Biochemist: A lone tryptophan sits on a strand, amid acidic residues, in the binding site of this Legionella cadherin domain-containing protein. How does a 65-residue minibinder engage it?

The target sequence is: MSKPLSSLLICFISSVVFANQGTKSCKPQVVTPIENWEIVAFNTADIPTSHAFQGENLIYSVKAHPHNKVNQVTIDSNNGRIKIKADGKDNFDVLVHVTNKCGSTSTTFNVQIDEED

The starting binder is: MRRRGALLPIAIAARSPRRAERAVRRHREEARRQGYEVELGPPRVQEDGKLVYTLYYSRPDPAAQ

Modelled complex:
Amino acid sequence: MSKPLSSLLICFISSVVFANQGTKSCKPQVVTPIENWEIVAFNTADIPTSHAFQGENLIYSVKAHPHNKVNQVTIDSNNGRIKIKADGKDNFDVLVHVTNKCGSTSTTFNVQIDEED
Amino acid sequence: MRRRGALLPIAIAARSPRRAERAVRRHREEARRQGYEVELGPPRVQEDGKLVYTLYYSRPDPAAQ
């Protein structure tokens, strides 16, 4: 078999394959905004965020601006579901950050927490 | 919540249709001051059985009125 010539072509083809496979689709991208939320107090909201992002093997994290500390904001790092335990009136932004081996991106949405009547 | 810059729906986590109606009333009044109408979407049930309602914003077409 013509291994010497095929070996050189294979190296070139392998370089092209690596470049084509990894560079454009690998980095996380925001594809849909996350809707704003209103939560009536004494409730826990479960907020999906995975629909907002395109990318493989995403690890999720969340930041909320310092706010009424009776309200707790957490996220499942693997599936991106946010839980907000809403126990007091507040208004804050939530930043969702996703990362994988190729890079990271983020998006924000607003949460309003109202007192129960 | 940003009213003029937010064309996206908003989600309301409320324990009952009655509480959702109160939230819709508040949002409708506020939105009307900015030229928007609010419609309440059908309820969704979350994983733990809690209800989520979606509010949709629309701007009345002046030519239709």

Structural biologist: The binder's first strand pairs with the target strand carrying W37, through backbone hydrogen bonds to target N36, E38 and V40. Its helix offers arginines to nearby acidic side chains. All structures and effects on binding here are computed, presumably sensible estimates from a prediction model rather than measurements.

Biochemist: What does the binder substitution I12V do?

Structural biologist: I12, on the first strand, only grazes target E38. The modelled interface is essentially unchanged, so the start remains the working design. Valine brushes target E38 and V40, suggesting that the missing methyl group matters little.

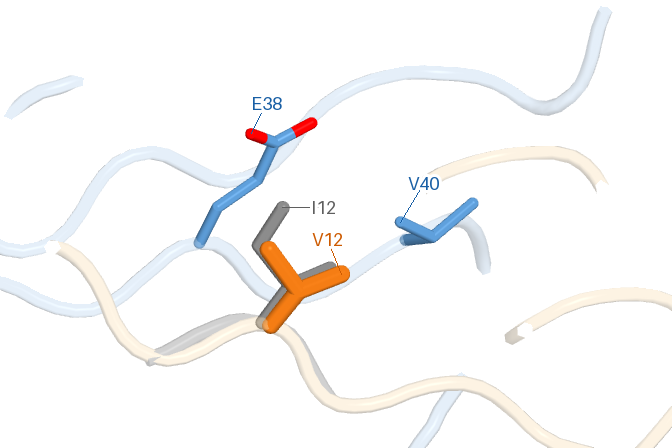
I12V beside target E38 and V40, with the old side chain gray, the new one orange and target residues blue. These views use one predicted model apiece and draw its polar contacts as dashes; the text follows the consensus of the predictions, so the two can differ.

Biochemist: And A11I/A13P/L51G/V52P?

Structural biologist: Binder A11 pairs with the backbone of target N36 and E38, and A13 with that of E38 and V40. Both alanines and V52 lie against target W37, while L51 has no steady contact. The predicted loss is large, with no reliable pose. Proline lacks an amide hydrogen and could break the pairing, though no substitution is isolated.

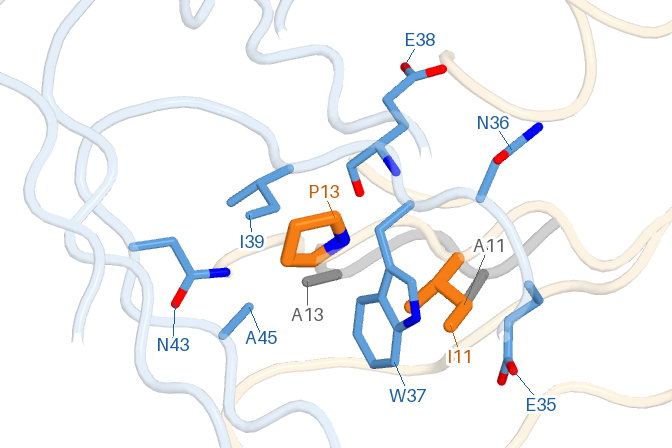
A13P and A11I overlaid on the earlier pose, near target N36, W37 and E38.

Biochemist: What about P9Q?

Structural biologist: P9, in the loop before the first strand, lightly touches target E35 and N36. The modelled interface improves, and this candidate becomes the working design. Glutamine touches the same residues just as lightly, so its contacts don't explain the gain.

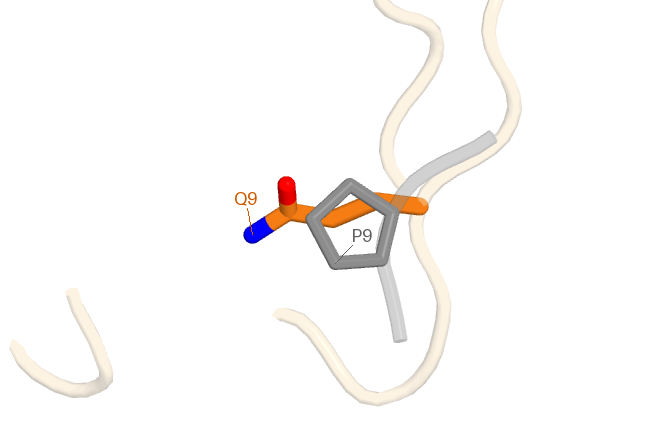
P9Q, with no target residue near enough to draw.

Biochemist: How does A13P/R15K/R32A/G41Y compare with that?

Structural biologist: A13 pairs with the target strand, and loop residue R15 bonds to target F42's backbone and forms a salt bridge with target E116. R32 and G41 have no lasting contacts. By the model, this candidate is far less likely to bind, and it cannot be placed confidently. Proline at 13 is again a suspect.

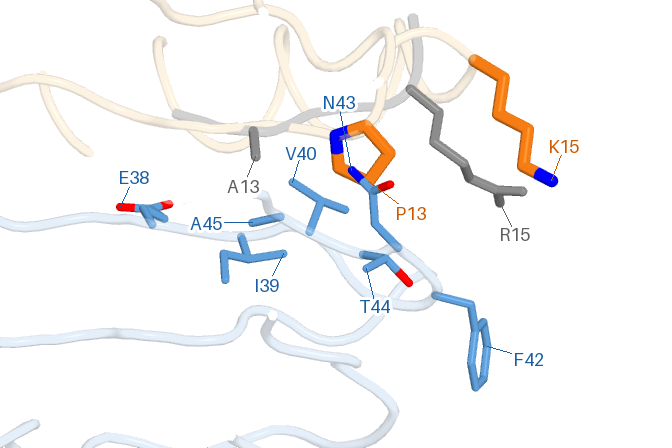
A13P and R15K on the earlier pose, near target E38, V40 and F42.

Biochemist: What happens with I10K/A11P/A14T/Q46D?

Structural biologist: I10 rests on target N36 and A14 on target V40, A11 pairs with the strand, and Q46, on the third strand, bonds to target D46's backbone. The modelled interface deteriorates sharply, leaving no dependable pose. Proline may interrupt the pairing, and the new aspartate may repel target D46.

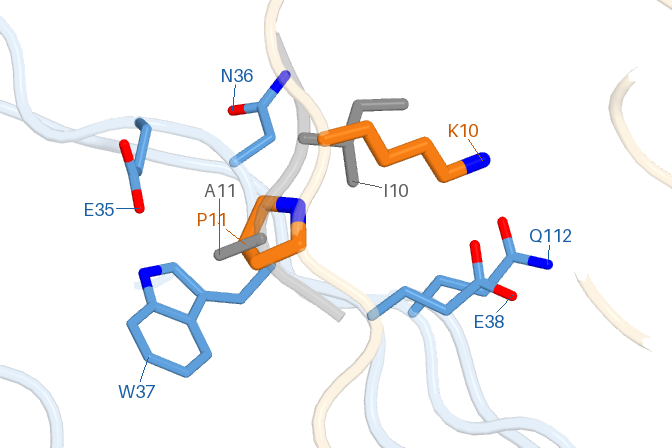
A11P and I10K on the earlier pose, beside target N36, W37 and E38.

Biochemist: And R26Q/H27Y, in the helix?

Structural biologist: R26 forms salt bridges with target E38 and D114, and H27 hydrogen-bonds to that same E38. There is a large predicted loss, and the binder's placement becomes uncertain. This acidic patch probably needs the positive charge, or tyrosine may be too bulky; the pair cannot separate those explanations.

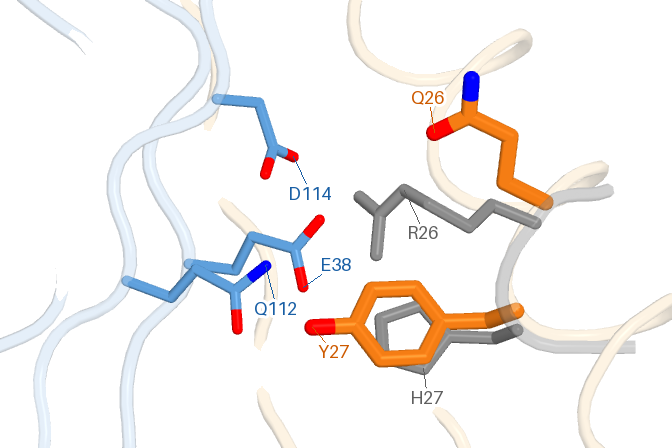
H27Y and R26Q on the earlier pose, with target E38, Q112 and D114.

Biochemist: What does A13S do alone?

Structural biologist: A13 sits against target W37 while its backbone bonds to target E38 and V40. The model finds binding far less likely and offers no convincing pose. Only a hydroxyl is added, so I infer that the spot is tight, or unsuited to a polar group that must shed its water.

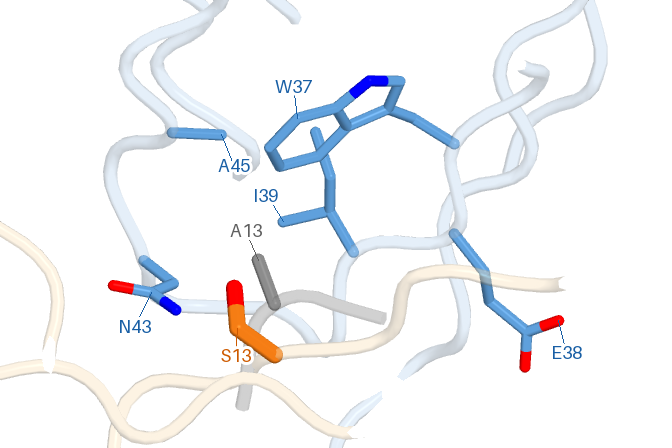
A13S on the earlier pose, among target W37, I39 and A45.

Biochemist: How about A11L/A13F/A14S/Q46R?

Structural biologist: A11 and A13 flank target W37, A14 meets target V40, and Q46 bonds to target D46. The predicted loss is severe, with no settled pose. Larger side chains around the tryptophan might hold the strands apart, although the individual effects are unknown.

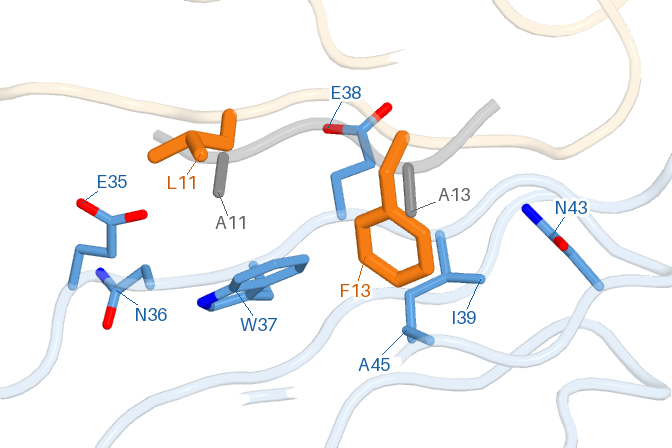
A13F and A11L on the earlier pose, around target W37 and I39.

Biochemist: And A11S by itself?

Structural biologist: A11 touches target W37 and pairs with target N36 and E38. The modelled interface deteriorates. Serine keeps those contacts and adds a hydrogen bond to target E35, but binder R44 loses its salt bridge to that glutamate. That may be a poor trade in this setting.

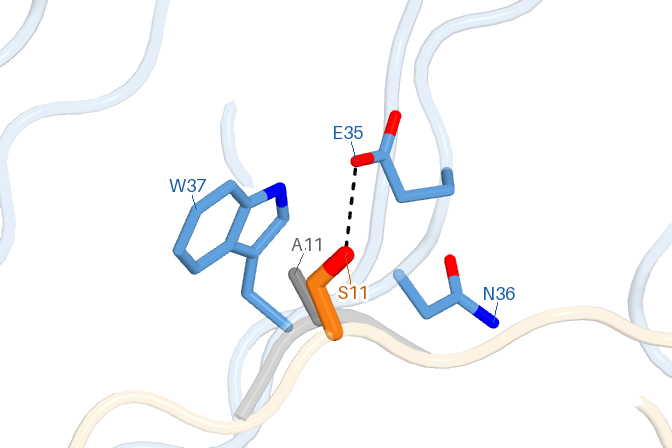
A11S, with the old binder laid onto the new pose, near target E35, N36 and W37.

Biochemist: What of A11I/I12L/A23L/H27L?

Structural biologist: All four old residues meet target E38: A11 through the backbone, I12 and helix residue A23 faintly, and H27 through a hydrogen bond. This candidate is much less likely to bind, by the model, and has no trustworthy pose. Leucine cannot replace histidine's hydrogen bond, and added bulk may crowd the paired strands.

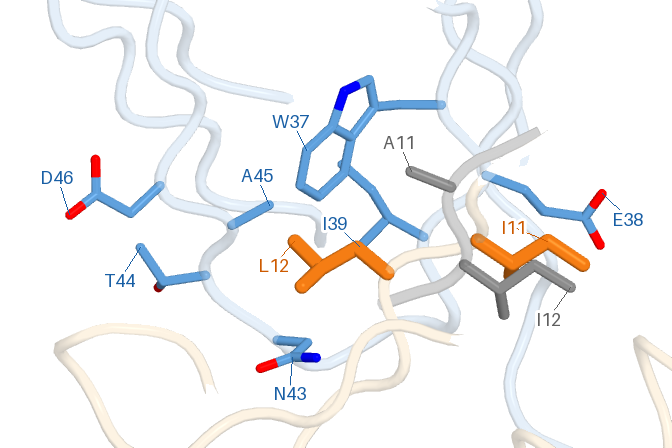
A11I and I12L on the earlier pose, near target W37, E38 and I39.

Biochemist: How does I10P/A11P/A14F/Q46D fare?

Structural biologist: I10, A11 and A14 line the target strand from N36 to V40, and Q46 reaches target D46. A large predicted loss follows, with the pose unresolved. Consecutive prolines would probably distort the binder's strand, though the other substitutions may contribute.

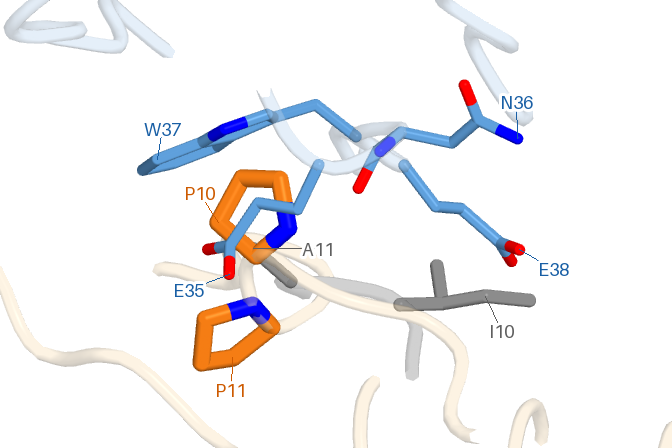
I10P and A11P on the earlier pose, along target E35 to E38.

Biochemist: And Q9P/I10L/A11S/K50E?

Structural biologist: Q9 skims target E35 and N36, I10 rests on N36, and A11 on target W37. K50, on the fourth strand, hydrogen-bonds to target N43. This is a predicted gain and becomes the working design.

The restored P9 lies against target E35 and makes a backbone bond with N36, L10 reaches both target N36 and W37, and E50 touches target N43. S11 again bonds to target E35 while binder R44 loses its bridge. Since serine alone and proline at 9 each rank lower in earlier comparisons, the benefit seems to depend on context, perhaps leucine's extra packing.

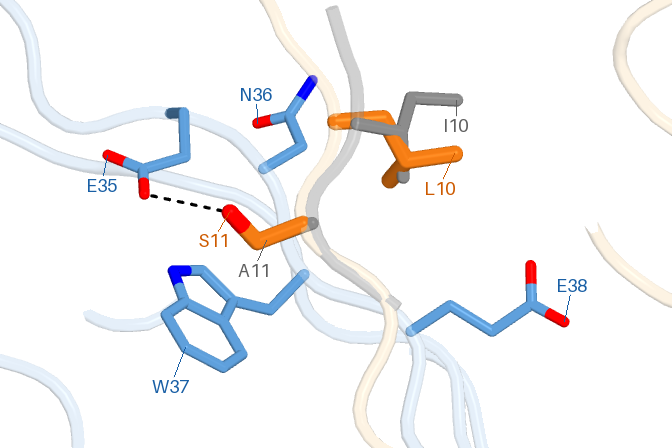
A11S and I10L beside target E35, N36, W37 and E38.

Biochemist: From there, what does S11P do?

Structural biologist: S11 bonds to target E35's side chain and to the backbone of target N36 and E38. The modelled interface deteriorates greatly. Proline keeps the E38 bond but loses the other two, and binder P9 also loses its hold on target E35 and N36. New packing by binder I12 and A13 apparently cannot compensate. The missing amide hydrogen likely frays this end of the pairing.

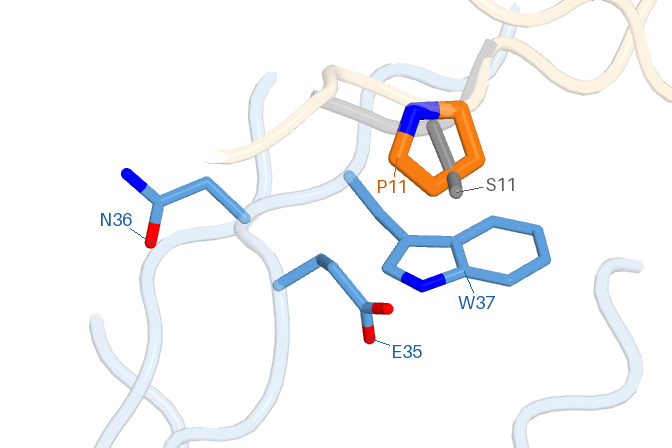
S11P next to target E35, N36 and W37.

Biochemist: What about L8V/L10Y/R15H/R26T?

Structural biologist: L8 contacts target P33, L10 target N36 and W37, R15 target F42 and N43, and R26 target E38 and D114. The model makes binding far less likely and gives no firm placement. Removing two arginines opposite an acidic surface is a plausible cause, though the packing residues change too.

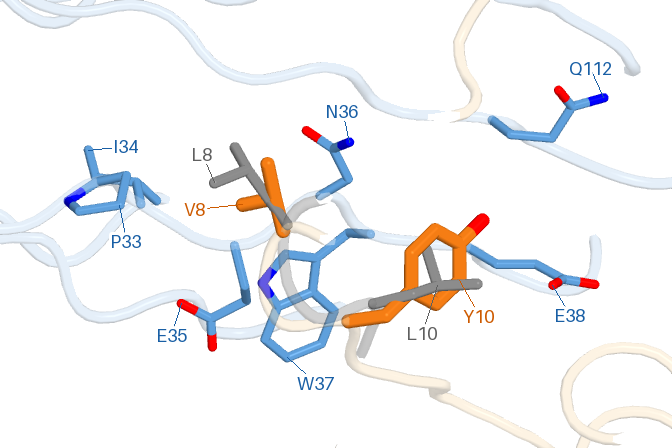
L10Y and L8V near target P33, N36 and W37.

Biochemist: And L10Q/A13Q?

Structural biologist: Both old residues give target W37 nonpolar contact from the first strand. The predicted loss is large, and no clear pose emerges. Polar glutamines probably suit the ring less well, and position 13 may lack room for one.

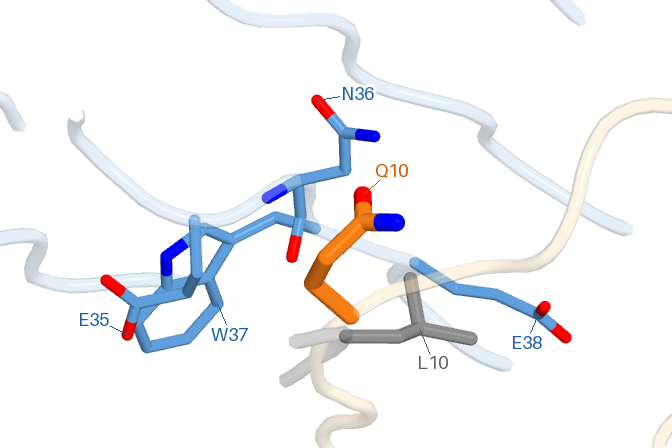
L10Q on the earlier pose, beside target N36 and W37.

Biochemist: How does L10K/A13E/R15V/E50P turn out?

Structural biologist: L10 and A13 lean on target W37, while R15 and E50 meet target N43. The modelled interface deteriorates badly, with no credible pose. Among several possible causes, glutamate at 13 would put a charge where even serine is poorly tolerated.

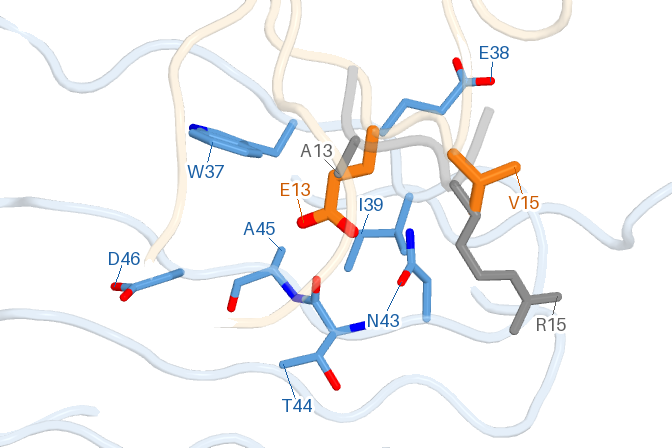
A13E and R15V on the earlier pose, near target W37, I39 and N43.

Biochemist: What follows from A13H/R19G/A23H/Q46W?

Structural biologist: A13 adjoins target W37, R19 forms a salt bridge with target E116, A23 grazes target E38 and V40, and Q46 bonds to target D46. The predicted loss is again large, without a reliable pose. Histidine may crowd position 13, while glycine removes a charge and could loosen the helix.

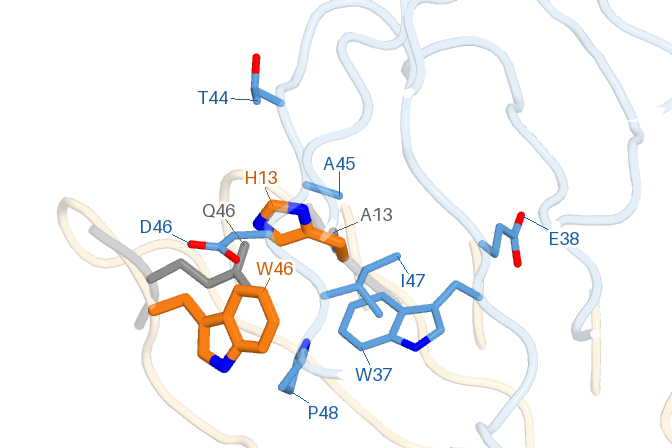
A13H and Q46W with target W37, D46 and P48.

Biochemist: And Q46R/D48Y?

Structural biologist: Q46 touches target D46 and bonds to its backbone, while loop residue D48 scarcely reaches target T44. The modelled interface improves, making this the working design.

Binder R46 keeps the backbone bond, adds a salt bridge to target D46 and contacts target P48, though it lies near the like charge of target R81. Y48 spreads across target T44, A45, D46 and K83, and binder E47 gains a salt bridge with target R81. Charge pairing and broader packing probably both help, but neither is tested alone.

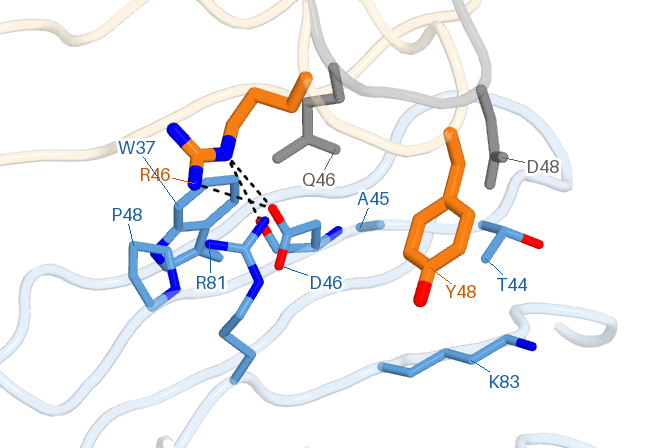
Q46R and D48Y among target T44, A45, D46, P48, R81 and K83.

Biochemist: What about A13I/R15E/Y48H/E50F?

Structural biologist: A13 meets target W37, R15 target F42 and N43, Y48 the patch just described, and E50 target A45 and D46. By the model, binding is far less likely. I13 preserves the pairing and also touches target I39 and A45. However, E15 contacts only target A41, H48 has no steady partner, F50 merely brushes target N43 and T44, and binder R46 loses its salt bridge. That second patch appears to come loose, perhaps partly because isoleucine props it away.

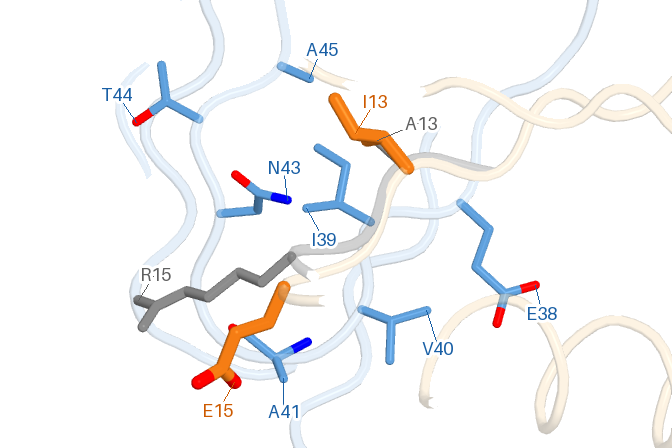
A13I and R15E near target I39, A41 and A45.

Biochemist: Which design ranks highest overall?

Structural biologist: The one carrying I10L/A11S/Q46R/D48Y/K50E, a large predicted gain over the start, with a confidently modelled interface.

Its sequence is: MRRRGALLPLSIAARSPRRAERAVRRHREEARRQGYEVELGPPRVREYGELVYTLYYSRPDPAAQ

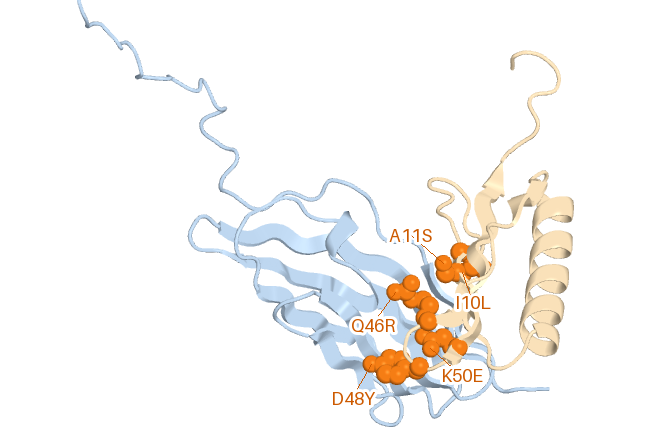
The whole final complex, with the target pale blue, the binder pale orange and side chains that differ from the start as orange spheres.

Biochemist: So what does this target want from a binder?

Structural biologist: The predictions favor unbroken backbone pairing from binder positions 9, 11 and 13 to target N36, E38 and V40, with binder L10, S11, A13 and V52 around target W37. Position 13 does best as alanine, and position 11 as a small residue, with serine favored only alongside other substitutions.

Around that core, they favor arginines at binder 19, 26 and 46 facing target carboxylates, H27 bonding to target E38, and R15 reaching target F42's backbone. Tyrosine at 48, together with R46, covers the patch around target D46. They disfavor proline at 11 or 13, bulky or polar side chains at 13, and combinations that strip the arginines facing the target, although much of that evidence comes from substitutions made together.